The target is a CBS domain-containing protein from Bacillaceae.

Target sequence: MQAQDMMMHDVHRVNHTDSIRTVLAKLIHEEISGMPVTDQSGNIVAYISEEDIMRYIGKHKDFFVDSLYTVAVIPGDRHPFDERIEEVLDLNVMELADDSVLTASVETAGEEVAALLGKDEVKKLPVEKDGRLVGIISRGDVIRHIFHSKL

Starting binder sequence: QKRLLAEIEEVIVNEDLSPEDRKKYGVEATIQLYDKDGNVLGEPSTYKIPKEDSYLIHTLRELAQ

Predicted structure:
């Protein structure tokens, strides 16, 4: 049993040149929490999620610059919430996306897929063939594929 | 010892990180502090900013302009 046997083939994605505006339109319309980012050739380059957007628009702590005799404060939020919301829409997706996304190949063994998805930081697992996005796997997909016939 | 409050910052953002650093960090920021008269206050401080701190990275890029 391999990743290609468990994966969903209808994968929503955005291009690495897309804005967060395009990302949000897709997340809302498709009712999903995140999706892969690809380059022009369809290679997986990042993953963008609602959490990435929340980290940008939410309240931020002050950043302290400290030297031997001197301290300065960079305010956490230089702009009010309404301005941060407008600002985020025009950012390029790669400014927020996680470019260290873990992926599986189509030939990755099912037990390795389960091991990857068992990590807290791995919410979805994009599947690639020769670098190109071909599918995505959730923990639910793995559970259904392995256990549905055994219950 | 007493700490002086800096009034001016100069920020330099380095986006050209090593492959190892790119796994954890988005930018490297070097910050030089000055007093109200424009005198240098201490040595520059360098910070590697976690890549998930996207708003801080954006802020530092704005300050570096």
């Amino acid at each position: 049993m391999q990743a290609q046997d468990m994966m969903m083939h209808d994968v929503h994605r955005v291009n690495h040149t897309d804005s967060i505006r395009t990302v949000l339109a897709k997340l809302i319309h498709e009712e999903i929490s995140g999706m892969p980012v690809t380059d022009q050739s369809g290679n997986i380059v990042a993953y963008i999620s609602e959490e990435d957007i929340m980290r940008y628009i939410g309240k931020h702590k002050d950043f302290f610059v400290d030297s031997l005799y001197t301290v300065a404060v960079i305010p956490g939020d230089r702009h009010p919430f309404d301005e941060r919301i407008e600002e985020v829409l025009d950012l390029n997706v790669m400014e927020l996306a996680d470019d260290s996304v873990l992926t599986a190949s189509v030939e990755t063994a099912g037990e390795e897929v389960a091991a990857l998805l068992g990590k807290d930081e791995v919410k979805k697992l994009p599947v690639e063939k020769d670098g190109r996005l071909v599918g995505i796997i959730s923990r639910g997909d793995v559970i259904r594929h392995i256990f549905h016939s055994k219950l | 010892q007493k700490r002086l409050l800096a009034e001016i910052e100069e920020v330099i953002v380095n986006e050209d990180l090593s492959p190892e650093d790119r796994k954890k960090y988005g930018v490297e920021a070097t910050i030089q502090l000055y007093d109200k008269d424009g005198n240098v206050l201490g040595e520059p401080s360098t910070y590697k900013i976690p890549k998930e701190d996207s708003y801080l990275i954006h802020t530092l890029r704005e300050l570096a302009q």

All structures and binding effects described here are predicted by computation, not measured in the laboratory.

## Round 1: K23H, L56V, E62D, L63F

The binder's Lys23 grazes target Ser100, while its second helix packs Leu56 against target Phe63 and Leu63 against target Ile74. Binder Glu62 forms a salt bridge with target Arg78, near the like charge of target Glu87. Together, the four replacements are predicted to be strongly deleterious, and the starting design is kept. No reliable binding arrangement emerges. Resizing two hydrophobic contacts may spoil the fit, but no single replacement can be blamed.

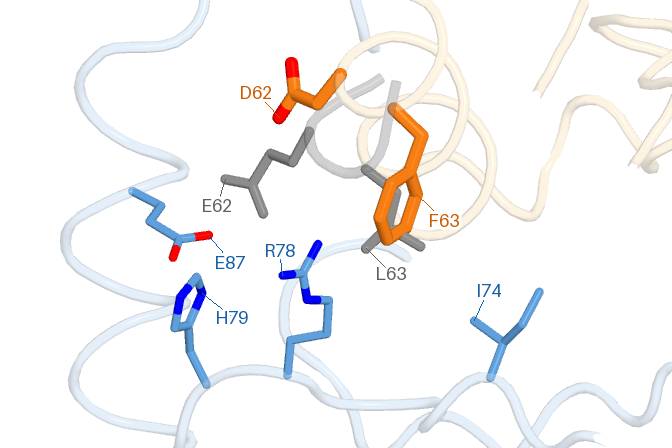
E62D and L63F near target Ile74, Arg78 and Glu87, with old side chains gray, new ones orange and target residues blue. Throughout, dashed lines are the polar contacts of just the one model drawn; the text goes by what most predictions agree on, which may be fewer bonds.

## Round 2: L4F, I31A, S45G, E62D

Binder Leu4 makes backbone hydrogen bonds with target Tyr69 and Val71. On the binder's strands, Ile31 rests on target Val65, and Ser45 brushes target Asp66 and Ser67; Glu62 pairs with target Arg78. Predicted affinity falls sharply, so the starting design stays. The complex cannot be modelled confidently. Alanine may leave a gap over Val65, and E62D appears in both rounds, but neither is tested alone.

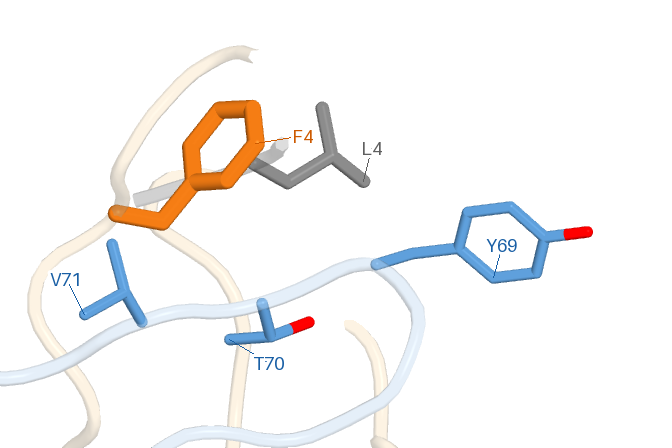
L4F, laid onto the earlier design's pose, beside target Tyr69, Thr70 and Val71.

## Round 3: L4E, S18D, T46V, H58R

Binder Leu4 pairs with the target backbone, and His58, in the second helix, lies against target Tyr56. Binder Ser18 and Thr46 make no lasting contact. The combination is predicted to improve binding, and all four replacements are carried forward.

Glu4 retains the backbone bonds. Binder Arg58 keeps the Tyr56 contact and adds a salt bridge to target Glu95, while binder Ile8 now packs on target Ala72 and Ile74. Arginine's reach and positive charge plausibly help, although its contribution is not isolated.

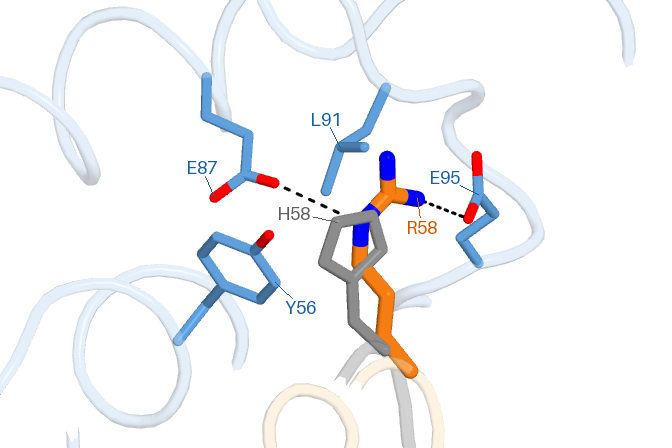
H58R among target Tyr56, Glu87, Leu91 and Glu95.

## Round 4: Q32Y

Gln32, on the binder's second strand, has no consistent contact with the target. Tyrosine brings a predicted gain, and this becomes the best design so far. Tyr32 also stays clear of the target. Elsewhere, binder Arg3 gains packing on target Val71 and binder Ile8 loses target Ala72. Any benefit is probably indirect, perhaps reflecting tyrosine's preference for strands.

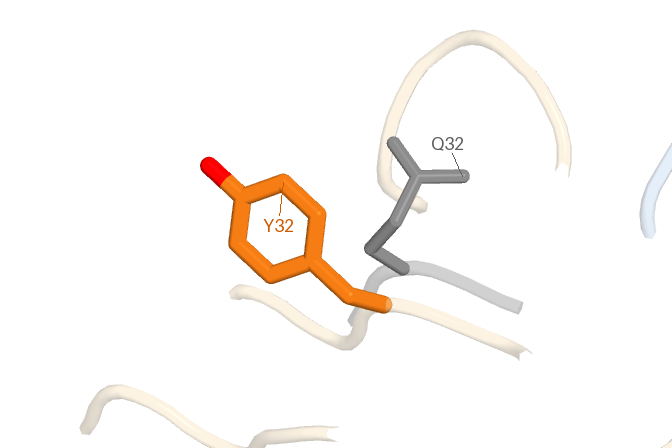
Q32Y, with no target residue close enough to draw.

## Round 5: E4I

The binder's loop residue Glu4 holds target Tyr69 and Val71 through its backbone. Isoleucine is predicted to be neutral and is not adopted. Both hydrogen bonds persist, though binder Arg3 stops packing on target Asp66. Main-chain bonding probably explains why a charged and a hydrophobic side chain serve equally well.

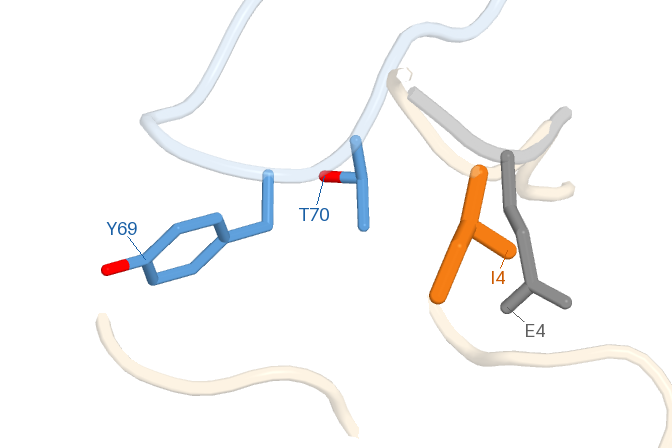
E4I beside target Tyr69 and Thr70.

## Round 6: L60W

Leu60, in the binder's second helix, only just reaches target Ile74. Tryptophan causes a large predicted loss and is discarded. No dependable complex is obtained. The bulky indole ring may crowd the interface or disturb the helix's packing within the binder.

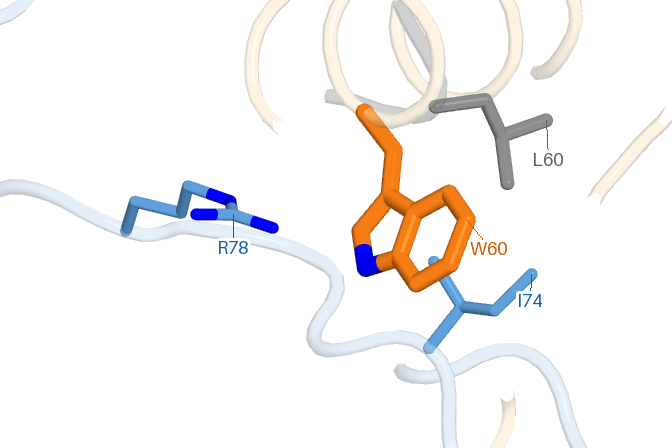
L60W near target Ile74 and Arg78.

## Round 7: Y55F

From the same helix, binder Tyr55 packs against target Tyr56, His60 and Arg84 and hydrogen-bonds to the backbone of target Arg78. With phenylalanine, predicted binding is reduced, so tyrosine stays. The ring keeps all three packing partners, but the hydrogen bond disappears. This suggests that the hydroxyl group supplies a useful polar anchor.

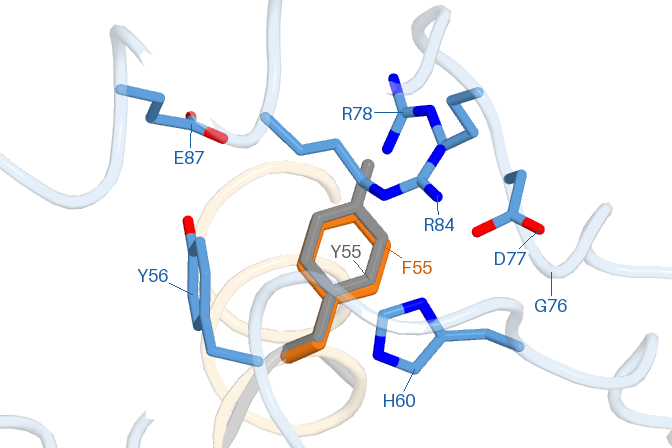
Y55F among target Tyr56, His60, Arg78 and Arg84.

## Round 8: Y47L

Tyr47, on the binder's third strand, covers target Phe63 and Val65 and hydrogen-bonds to the backbone of target Asp66. Leucine is predicted to impair binding and is rejected. It contacts only Phe63, and binder Ile49 loses its own contact with that residue. A smaller, branched side chain apparently cannot span this hydrophobic patch as a ring does.

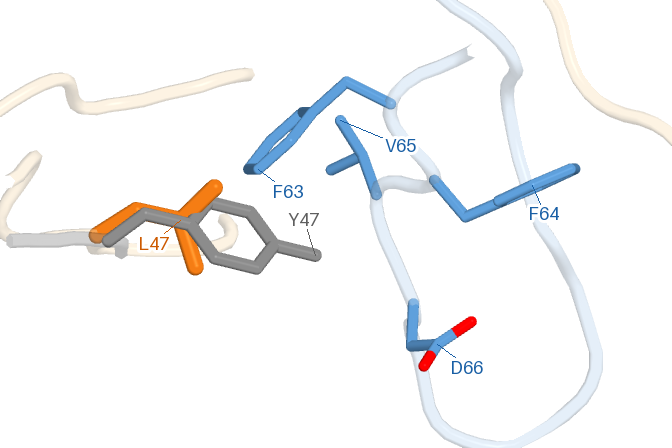
Y47L opposite target Phe63, Val65 and Asp66.

## Round 9: L41Y

The binder's loop residue Leu41 leans on target Thr70. With tyrosine, predicted binding is essentially unchanged, and leucine is retained. Tyr41 touches the same threonine, while binder Arg3 loses its packing on target Val71. The larger ring finds no additional partner, which may explain the result.

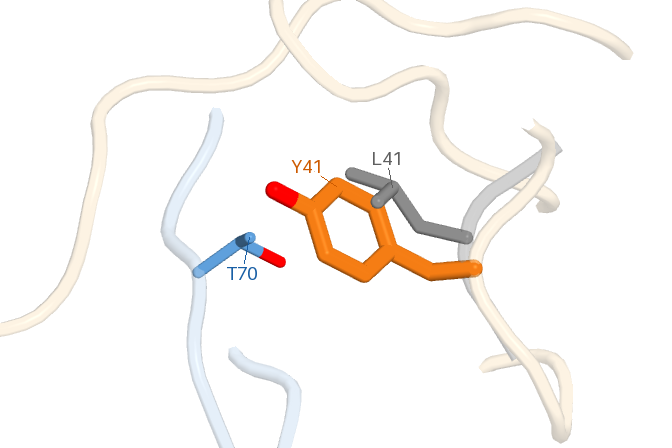
L41Y next to target Thr70.

## Round 10: E62G

Binder Glu62 forms its salt bridge with target Arg78 late in the second helix. Glycine is predicted to be neutral, and the best design so far stands. The bridge vanishes, as does binder Arg3's packing on target Val71, while binder Ser54 gains a hydrogen bond to the backbone of target Glu95. The bridge may contribute little, or the new bond may compensate.

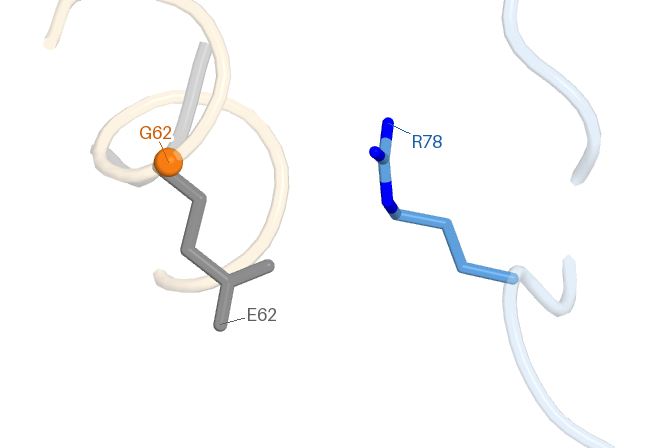
E62G near target Arg78.

## Round 11: E4L

This replacement restores the original leucine where binder Glu4 pairs with target Tyr69 and Val71. Predicted affinity holds steady, and Glu4 is kept. The backbone bonds are again preserved, suggesting that L4E contributes little to the predicted gain in round 3.

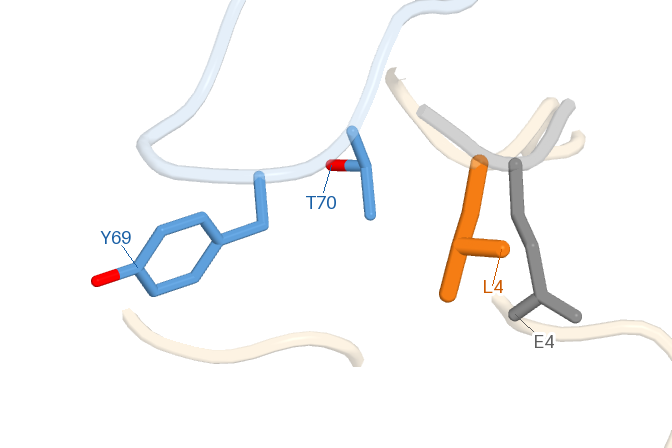
E4L beside target Tyr69 and Thr70.

## Round 12: E4A, L5F, L33V, Y47F

Binder Glu4 bonds to the target backbone, Leu5 grazes target Val71, and Leu33 packs on target Val65. Binder Tyr47 contacts target Phe63, Val65 and Asp66. The set is predicted to be neutral and is not carried forward.

In the binder, Ala4 keeps the backbone bonds, Phe5 packs on Val71, and Val33 makes only glancing contacts. Phe47 still covers Phe63 and Val65, but both it and binder Ser45 lose hydrogen bonds to Asp66. Binder Arg3 trades Val71 for target Ser67 and Leu68. The ring at 47 may matter more than its hydroxyl, although gains and losses could be cancelling.

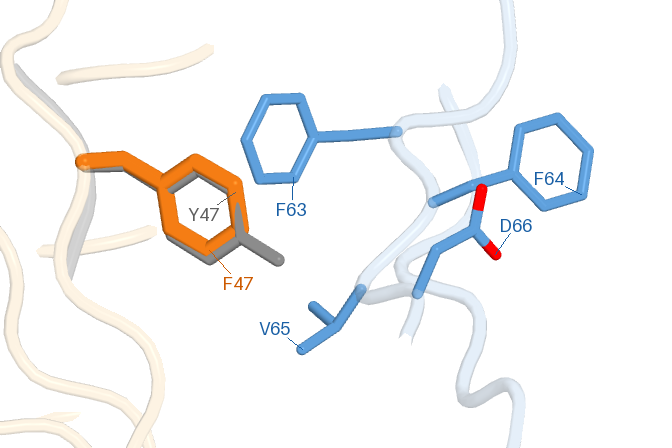
Y47F opposite target Phe63, Val65 and Asp66.

## Round 13: Y34R

Tyr34, on the binder's second strand, has no persistent target partner. Arginine is predicted to be beneficial and joins the best design so far. Arg34 likewise makes no steady contact, so the contacts do not explain the result.

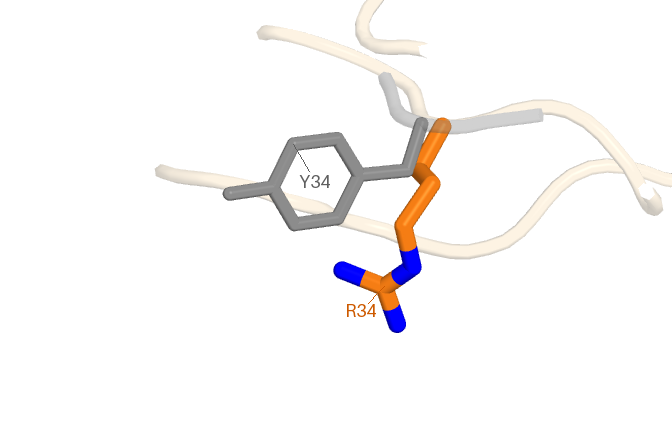
Y34R, with no target residue near enough to show.

## Round 14: L5D, A6G, T30A, S54P

Binder Leu5 brushes target Val71, while Ala6 bonds to its backbone and packs on target Thr70. Binder Thr30 has no steady partner, and Ser54 lightly touches target Tyr56, Glu95 and Leu96. Predicted affinity falls, and the set is dropped.

Binder Gly6 keeps the hydrogen bond but loses Thr70, Pro54 packs on Leu96, and Leu33 shifts from target Ala72 to Thr70. Binder Lys51 loses its salt bridge to target Asp98, and binder Glu52 leaves target Arg55. Glycine may loosen the backbone pairing, or proline may reposition the preceding loop; their effects cannot be separated.

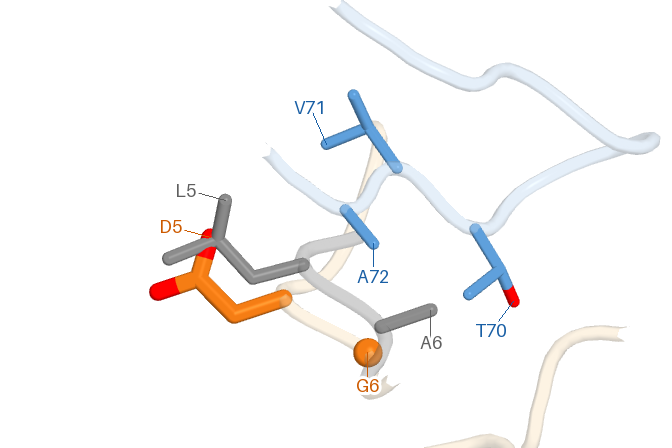
A6G and L5D alongside target Thr70, Val71 and Ala72.

## Round 15: E62Q

Glutamine removes the charge that binder Glu62 offers target Arg78. Predicted binding is about the same, and glutamate remains. A hydrogen bond replaces the salt bridge. Taken with E62G, this suggests that the charge is dispensable.

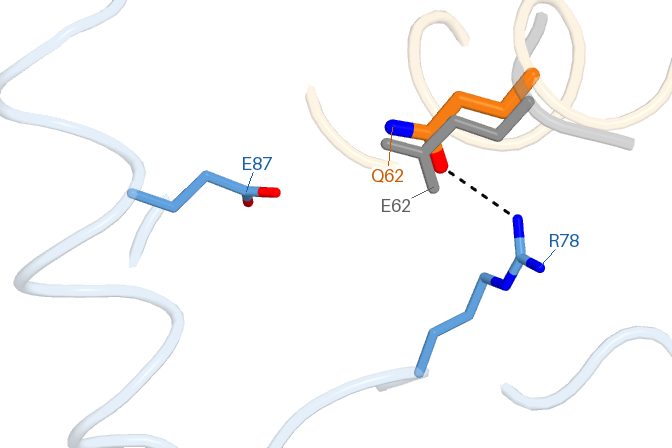
E62Q near target Arg78 and Glu87.

## Round 16: Y55W

Binder Tyr55 sits among target Tyr56, His60 and Arg84, bonded to the Arg78 backbone. Tryptophan is predicted to be deleterious and is not kept. It retains only the His60 packing and bonds to the backbone of target Gly76 instead, while binder Thr59 loses contact with Arg78. The larger ring probably cannot reproduce tyrosine's combination of fit and hydrogen bonding.

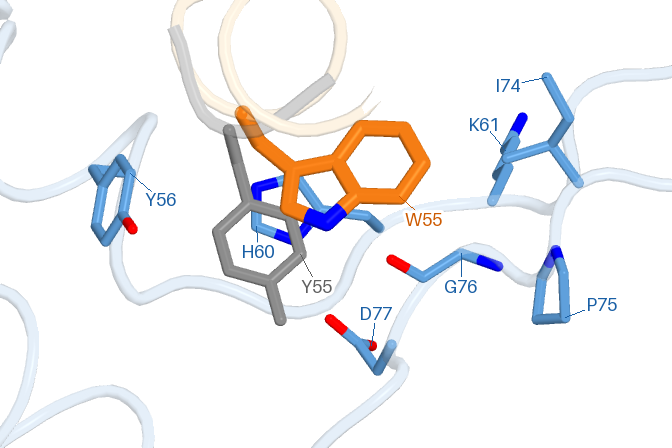
Y55W near target Tyr56, His60 and Gly76.

## What the predictions favor

The best design overall comes from round 13 and carries L4E, S18D, Q32Y, Y34R, T46V and H58R. Its predicted binding is greatly improved over the start, and its interface is confidently modelled.

Final binder sequence: QKRELAEIEEVIVNEDLDPEDRKKYGVEATIYLRDKDGNVLGEPSVYKIPKEDSYLIRTLRELAQ

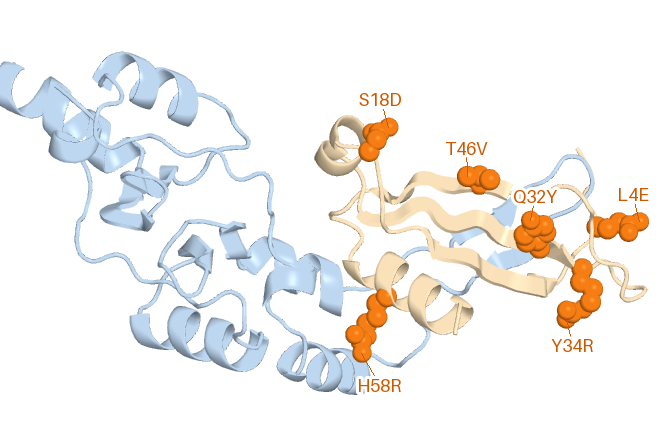
The final complex, with the target pale blue, the binder pale orange and the replaced side chains as orange spheres.

The predictions favor backbone pairing of binder positions 4 and 6 with target Tyr69 and Val71, with considerable side-chain freedom at 4. The target's hydrophobic Phe63, Val65, Ala72 and Ile74 are covered by binder Ile8, Ile31, Leu33, Ile49, Leu56 and Leu63, together with position 47, where an aromatic ring is preferred. Binder position 55 favors tyrosine for both its shape and its hydroxyl.

Positive side chains at binder positions 3, 51 and 58 complement target Asp66, the Asp98 and Asp99 pair, and Glu95, respectively, though none is tested alone. Binder position 41 accepts tyrosine, and 62 needs no charge. Away from the interface, Tyr32 and Arg34 are favored. The predictions argue against tryptophan at 60, phenylalanine or tryptophan at 55, and leucine at 47, and suggest caution when resizing several interface side chains at once.